# Nanobody swaps against a glyoxalase-family protein

The target is a glyoxalase/fosfomycin resistance/dioxygenase domain-containing protein from Bacillota.

Target sequence: MKRSMMQMYVKNSAEAVELYQKAFNATIGNDWRNSDGSCAHVELNSYGQILAISESTDDIIIGNNMQFCFHFEENEAEKVNHAYEVLKDGAKIVGPIGECPFSKCMFALIDKFGVHWCIFN

Starting nanobody, numbered sequentially like the target: QVQLVESGGGSVQAGGSLRLSCVASGDTDSIDIMGWFRQAPGKEREGVAALFTDFGRTYYADSVKGRFTVSLDNAKNTVYLQMNSLKPEDTALYYCAASRWGKGELDDIEFWRYWGQGTQVTVSA

Predicted structure:
Amino acid sequence: MKRSMMQMYVKNSAEAVELYQKAFNATIGNDWRNSDGSCAHVELNSYGQILAISESTDDIIIGNNMQFCFHFEENEAEKVNHAYEVLKDGAKIVGPIGECPFSKCMFALIDKFGVHWCIFN
Amino acid sequence: QVQLVESGGGSVQAGGSLRLSCVASGDTDSIDIMGWFRQAPGKEREGVAALFTDFGRTYYADSVKGRFTVSLDNAKNTVYLQMNSLKPEDTALYYCAASRWGKGELDDIEFWRYWGQGTQVTVSA
Repeated sequence: MKRSMMQMYVKNSAEAVELYQKAFNATIGNDWRNSDGSCAHVELNSYGQILAISESTDDIIIGNNMQFCFHFEENEAEKVNHAYEVLKDGAKIVGPIGECPFSKCMFALIDKFGVHWCIFN
Repeated sequence: QVQLVESGGGSVQAGGSLRLSCVASGDTDSIDIMGWFRQAPGKEREGVAALFTDFGRTYYADSVKGRFTVSLDNAKNTVYLQMNSLKPEDTALYYCAASRWGKGELDDIEFWRYWGQGTQVTVSA
């Protein structure tokens, strides 16, 4: 296996790149754009995890059987809180941020681009 | 260092088909993206099709969607452009292009690092 990445196809992909950079303190790696500024293929590096964003050419169908998870260290609740504060605007909250049986700080949501997240310490 | 060599150009009647080939040599492991551009007489060079080598996602100019197909044979370091339902307005010099990891815009020739010499396609009415 050469590598793995979390590949997302979304509408308004340039805005999504900005949102995820803020939410996950990411740096841009590979950055190829269409002429309208939308993403052909953009890679963000977030804590060593590659998030790959491309503009969808199809209608978006939001399912219920997949989510991306970031599991932070026990002492990193601030990263969970920061991601929540950035992602929650325009999101559907599935699990509001707080304590649960396996984590002191966890949330789950579907963000404004239709991407499912579960972020916890 | 990467070298690109196109072949497969020629003359066909409208409605015909051609298949262009572009063989890459040299440091090909560093190539992220390959594509095809074309330049008609008196016109600017324009993007035709592109393919990301890692995951195979393709992009096409609106004028060729549904008629042209770009594909890659990694074993031969060769990108192809299958051109079907050709029209006189497809007449142009066709260039293979490639680039590596970085920033770019698919339609902007300044962001493409490597270029072939071009192969002529002529479509008669």

All structures and outcomes here are computed predictions, and none has been tested in the laboratory.

## The surface around target W32

What does the binder swap I33→V do in CDR1? The candidate performs about the same in silico as its parent, the starting design. Isoleucine and valine both rest against target W32, so the extra carbon seems dispensable. The parent keeps I33.

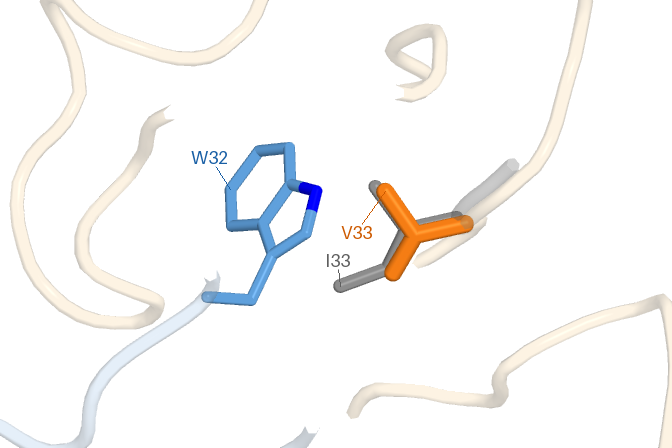
I33→V beside target W32, with the old side chain gray, the new one orange and target residues blue. Here and below, any dashes link polar atoms that lie close in one sampled model; the text goes by what most predictions agree on, which may be fewer bonds.

How do F52→S in CDR2 and L106→I in CDR3 fare together? This candidate underperforms in silico and is dropped. In the parent, F52 lies against target W32, A40 and H41, while L106 touches A40 and shares a backbone hydrogen bond with target R33. The candidate cannot be placed reliably. Serine gives up much nonpolar surface and isoleucine branches nearer the backbone, so either could be responsible.

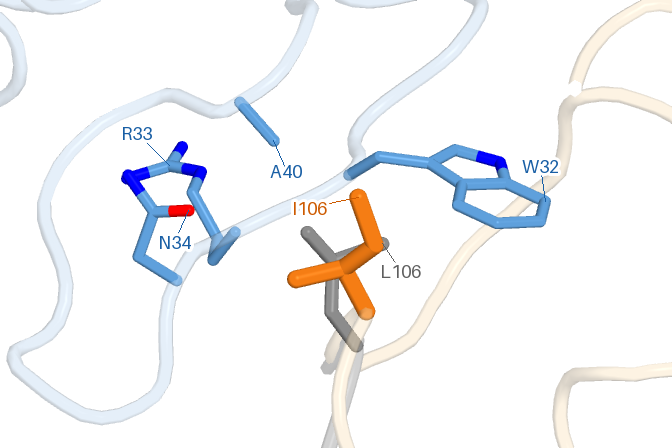
L106→I with target W32, R33, N34 and A40.

What follows from G102→F and D107→Y, both in CDR3? A weaker binder is expected, so the parent stays. The backbone of G102 hydrogen-bonds to target N30 and D31, whereas D107 only grazes target S35. A ring in place of glycine might crowd that close approach, but the new binding position is uncertain and the swaps cannot be judged separately.

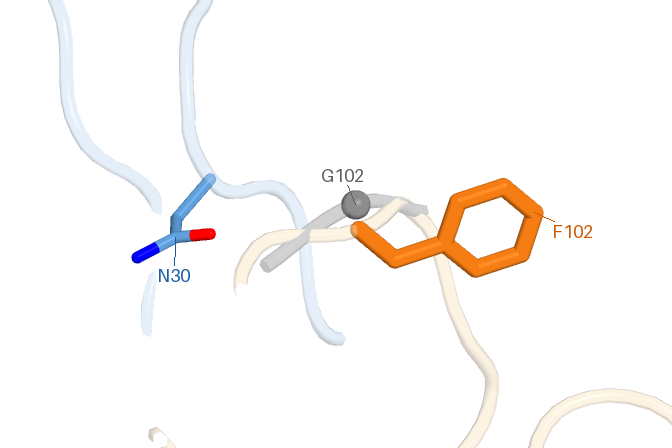
G102→F beside target N30.

And if F52→K is paired with K103→A in CDR3? The candidate underperforms by a wide margin in silico and is discarded, with no dependable model of its complex. Lysine would bring a charge to the largely nonpolar patch that F52 covers. Alanine also removes most of the side chain that leans on target D31, and both changes may contribute.

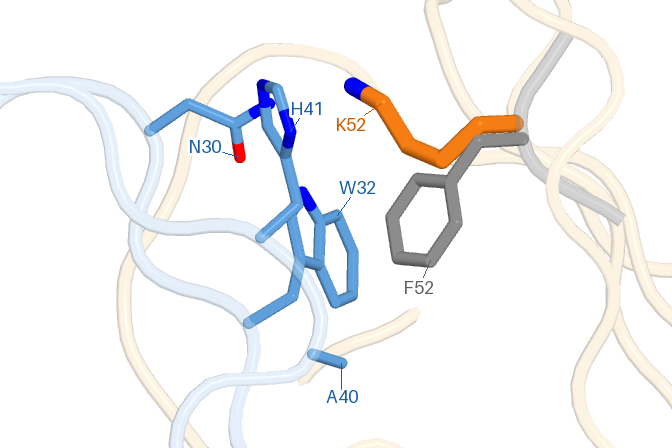
F52→K with target N30, W32, A40 and H41.

## Small side chains near target S35, W32 and R3

How does D107→Q fare alone? It is expected to make a much weaker binder and is not kept. The parent's aspartate hardly reaches target S35, and the glutamine has no trustworthy placement, so contacts do not explain the result. D107 may help to shape CDR3.

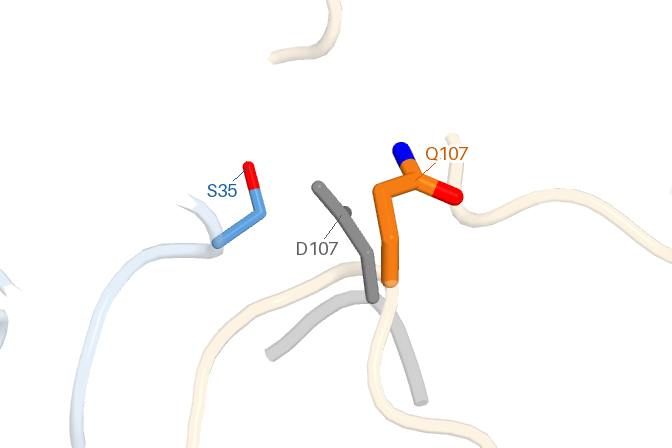
D107→Q laid onto the parent's pose, near target S35.

What about S99→V in CDR3? The candidate underperforms in silico, leaving the parent in place. S99 sits against target W32, and valine might seem a natural partner for that ring. Yet no convincing binding arrangement emerges, perhaps because a branched side chain needs more room or because the serine hydroxyl supports the loop.

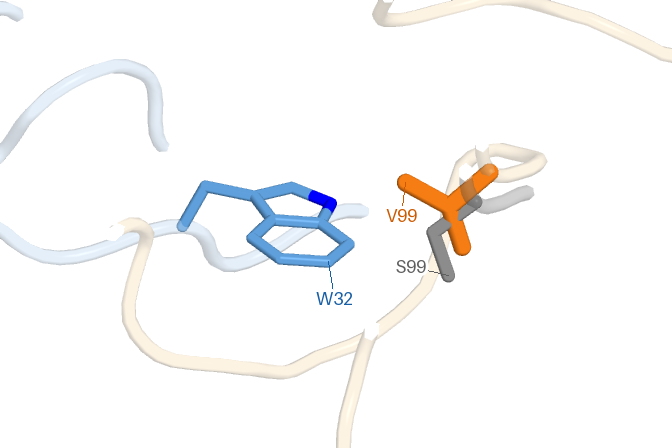
S99→V beside target W32.

Where do D54→Y in CDR2 and D107→S lead? They give what is expected to be a weaker binder, and both are set aside. D54 forms a salt bridge with target R3 that neutral tyrosine cannot reproduce. However, the candidate's docking is unresolved, and D107, with its faint S35 contact, has already proved sensitive on its own.

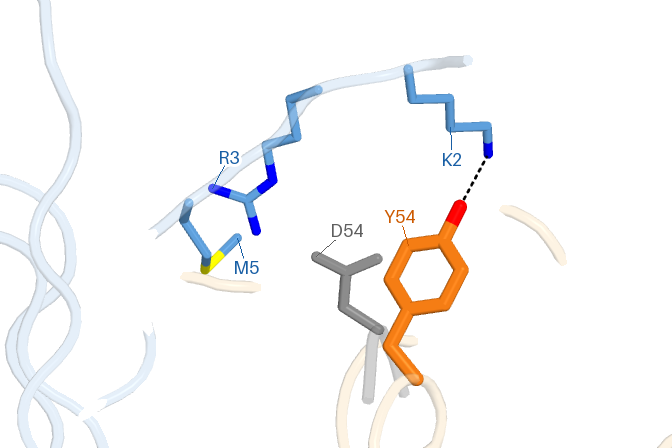
D54→Y with target K2, R3 and M5.

## CDR2 and the target's strands

What happens with F52→M? The candidate is level with the parent in silico, and F52 stays. Methionine keeps the contacts with target W32 and H41 but misses A40. Elsewhere, binder D32 trades its hydrogen bond to target N30 for contact with W32, binder R57 loses its bond to the target E55 backbone, and binder S99 leaves W32. A flexible hydrophobic chain apparently can stand in for the ring.

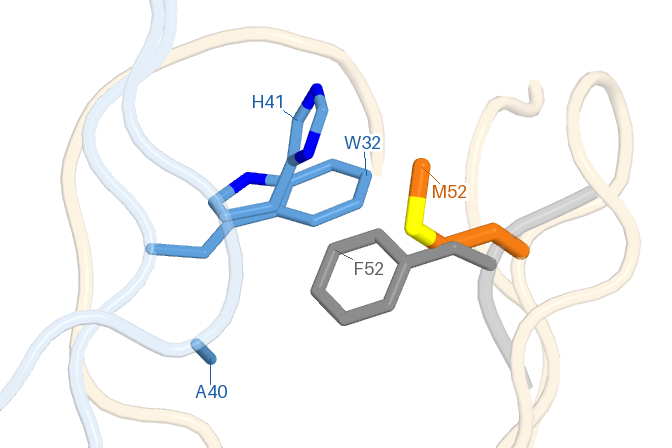
F52→M with target W32, A40 and H41.

How do the CDR2 swaps R57→Q and Y59→W compare with the parent? Predicted binding is essentially unchanged, and neither is adopted. R57 lies against target Y9 and bonds to the E55 backbone, while Q57 hydrogen-bonds to H41, S54 and the A40 backbone. Y59 touches A40 and bonds to its backbone, whereas W59 bonds to target N34. Binder F55 also picks up target M5, and binder E105 picks up S35. The new contacts seem only to offset the old ones.

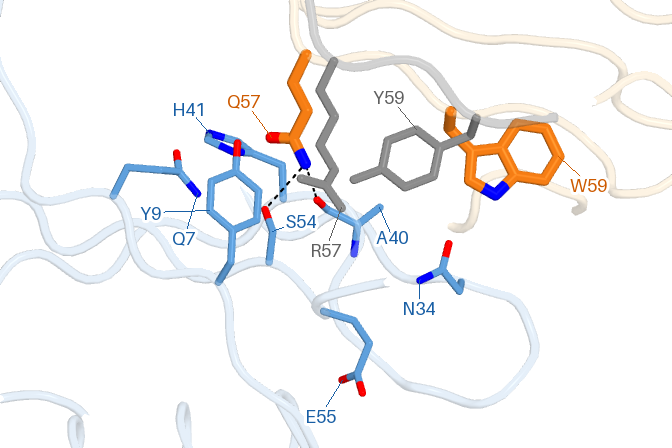
R57→Q and Y59→W with target Y9, N34, A40, H41, S54 and E55.

## CDR3 along the target's N30 strand

What comes of W101→H with E105→L in CDR3? The candidate roughly ties with the parent in silico, so the parent is retained. Like tryptophan, histidine sits against target G29 and N30, and it adds a hydrogen bond to the N30 backbone. E105 only skims target W32 and R33, while leucine settles against R33. Neither the large ring nor the acid appears essential.

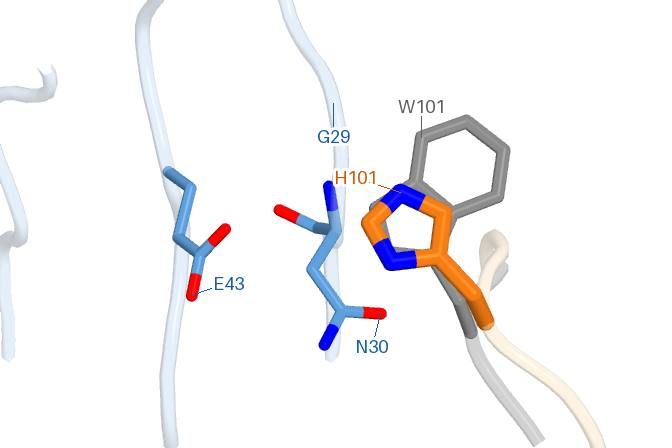
W101→H with target G29, N30 and E43.

What if G102→L and G104→P are made together? A far weaker binder is expected, and the candidate is dropped without a reliable fit to the target. In the parent, these glycines supply backbone hydrogen bonds to target N30, D31 and R33. Proline has no backbone NH to donate and leucine adds bulk, so either could disrupt the pairing.

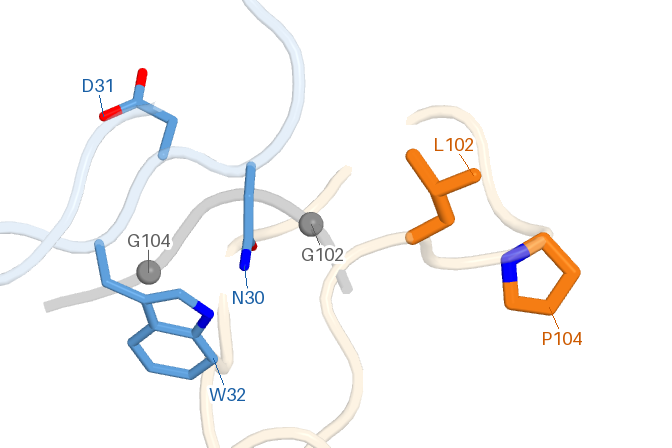
G102→L and G104→P laid onto the parent's pose, with target N30, D31 and W32.

How does R57→N fare alongside W101→R? This candidate outperforms in silico and becomes the parent. N57 gives up arginine's bond to the target E55 backbone and only brushes Q7, Y9, H41 and S54. R101 loses tryptophan's contact with target G29, keeps N30 and forms a salt bridge with E43, though it approaches the like-charged target R3. Binder F55 shifts from H41 to M5, and binder E105 meets S35. The salt bridge is a plausible source of the gain, but neither swap is tested alone.

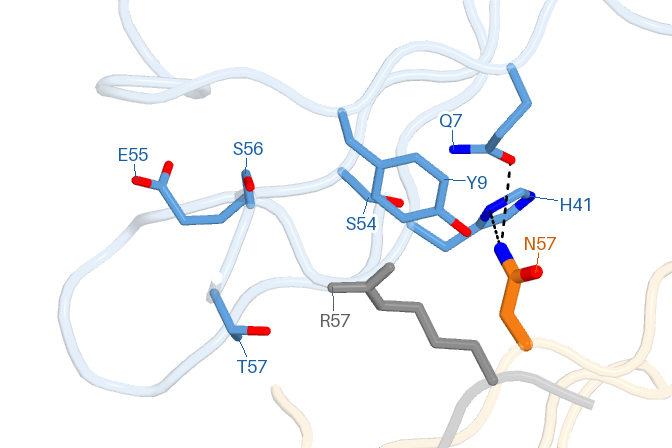
R57→N with target Q7, Y9, H41, S54 and E55.

What is the effect of L106→D with F111→Y in CDR3? The candidate underperforms severely in silico and is not carried forward. In the current parent, both residues press on target W32, and L106 also touches A40 and bonds to the R33 backbone. The new complex is too uncertain to read, but a charge and a hydroxyl could each be costly to bury here.

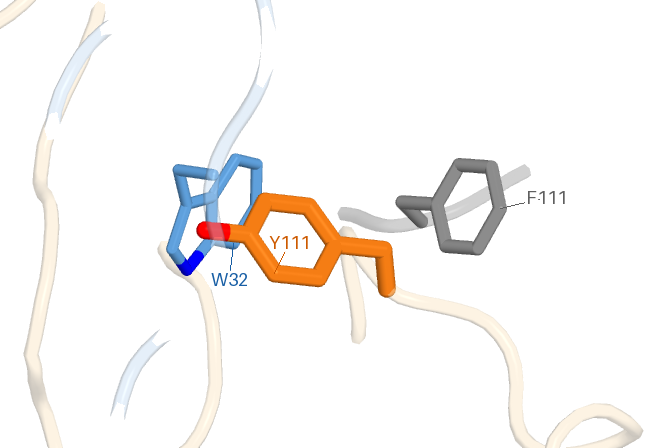
F111→Y laid onto the parent's pose, beside target W32.

## Contacts near target S35, D31 and R3

What does E105→I do by itself? It is expected to give a stronger binder, and this candidate takes over as the parent. Both side chains rest against target S35, so no new partner explains the gain. Isoleucine may cover that spot without the cost of partly burying a charge, or its branching may steady the loop.

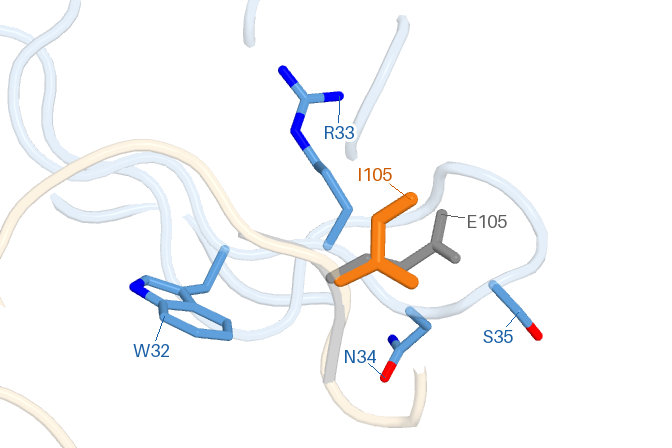
E105→I with target W32, R33, N34 and S35.

How about G104→I combined with F111→Y? The candidate is expected to be a much weaker binder, so the parent stands. G104 pairs with the backbone of target D31 and R33, and F111 contacts W32. With no credible arrangement to inspect, crowding by isoleucine is only a guess. F111→Y appears in two large setbacks, but never alone.

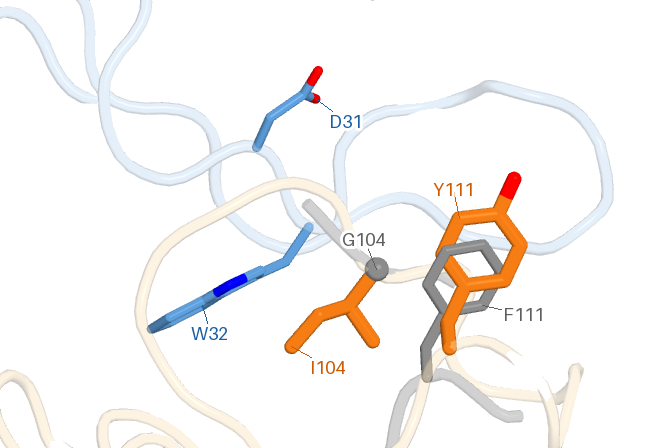
G104→I and F111→Y with target D31 and W32.

What results from D54→E together with I109→P in CDR3? The candidate outperforms the parent in silico, and both swaps are kept. Glutamate preserves the salt bridge to target R3, although it comes close to the like-charged target E43. Position 109 makes no lasting target contact before or after. Longer reach at 54 or a stiffer CDR3 might help, but the contacts do not settle it.

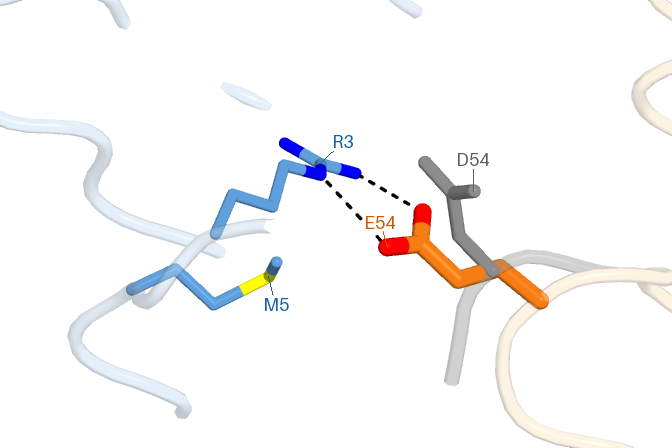
D54→E with target R3 and M5.

## The whole interface

That candidate is the best overall, carrying D54→E, R57→N, W101→R, E105→I and I109→P. It is expected to be a far stronger binder than the starting design, with moderate confidence in the modelled interface.

Final sequence: QVQLVESGGGSVQAGGSLRLSCVASGDTDSIDIMGWFRQAPGKEREGVAALFTEFGNTYYADSVKGRFTVSLDNAKNTVYLQMNSLKPEDTALYYCAASRRGKGILDDPEFWRYWGQGTQVTVSA

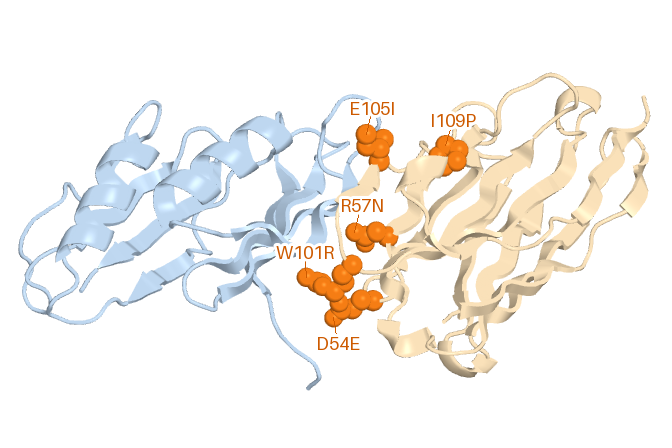
The final complex, with the target pale blue, the binder pale orange and side chains that differ from the start as orange spheres.

The predictions favor largely nonpolar cover for target W32, supplied in the final design by binder I33, F52, S99, L106 and W112. Valine at 33 and methionine at 52 are tolerated, while 99 does better as serine than as valine. Binder G102, G104 and L106 pair through their backbones with the target stretch from N30 to R33. Binder D32 hydrogen-bonds to N30, Y59 to the A40 backbone, and F55 covers M5 and H41.

Around this core, the favored designs have an acid at binder 54 facing target R3, arginine at 101 reaching target E43, and isoleucine at 105 against target S35. Asparagine at 57 and proline at 109 fit too, though their separate contributions are unknown.

The predictions argue for keeping binder D107 despite its slight contact. On less certain evidence from paired swaps, they also advise against replacing the glycines at 102 and 104, putting serine or lysine at 52, or adding polarity at 106 and 111.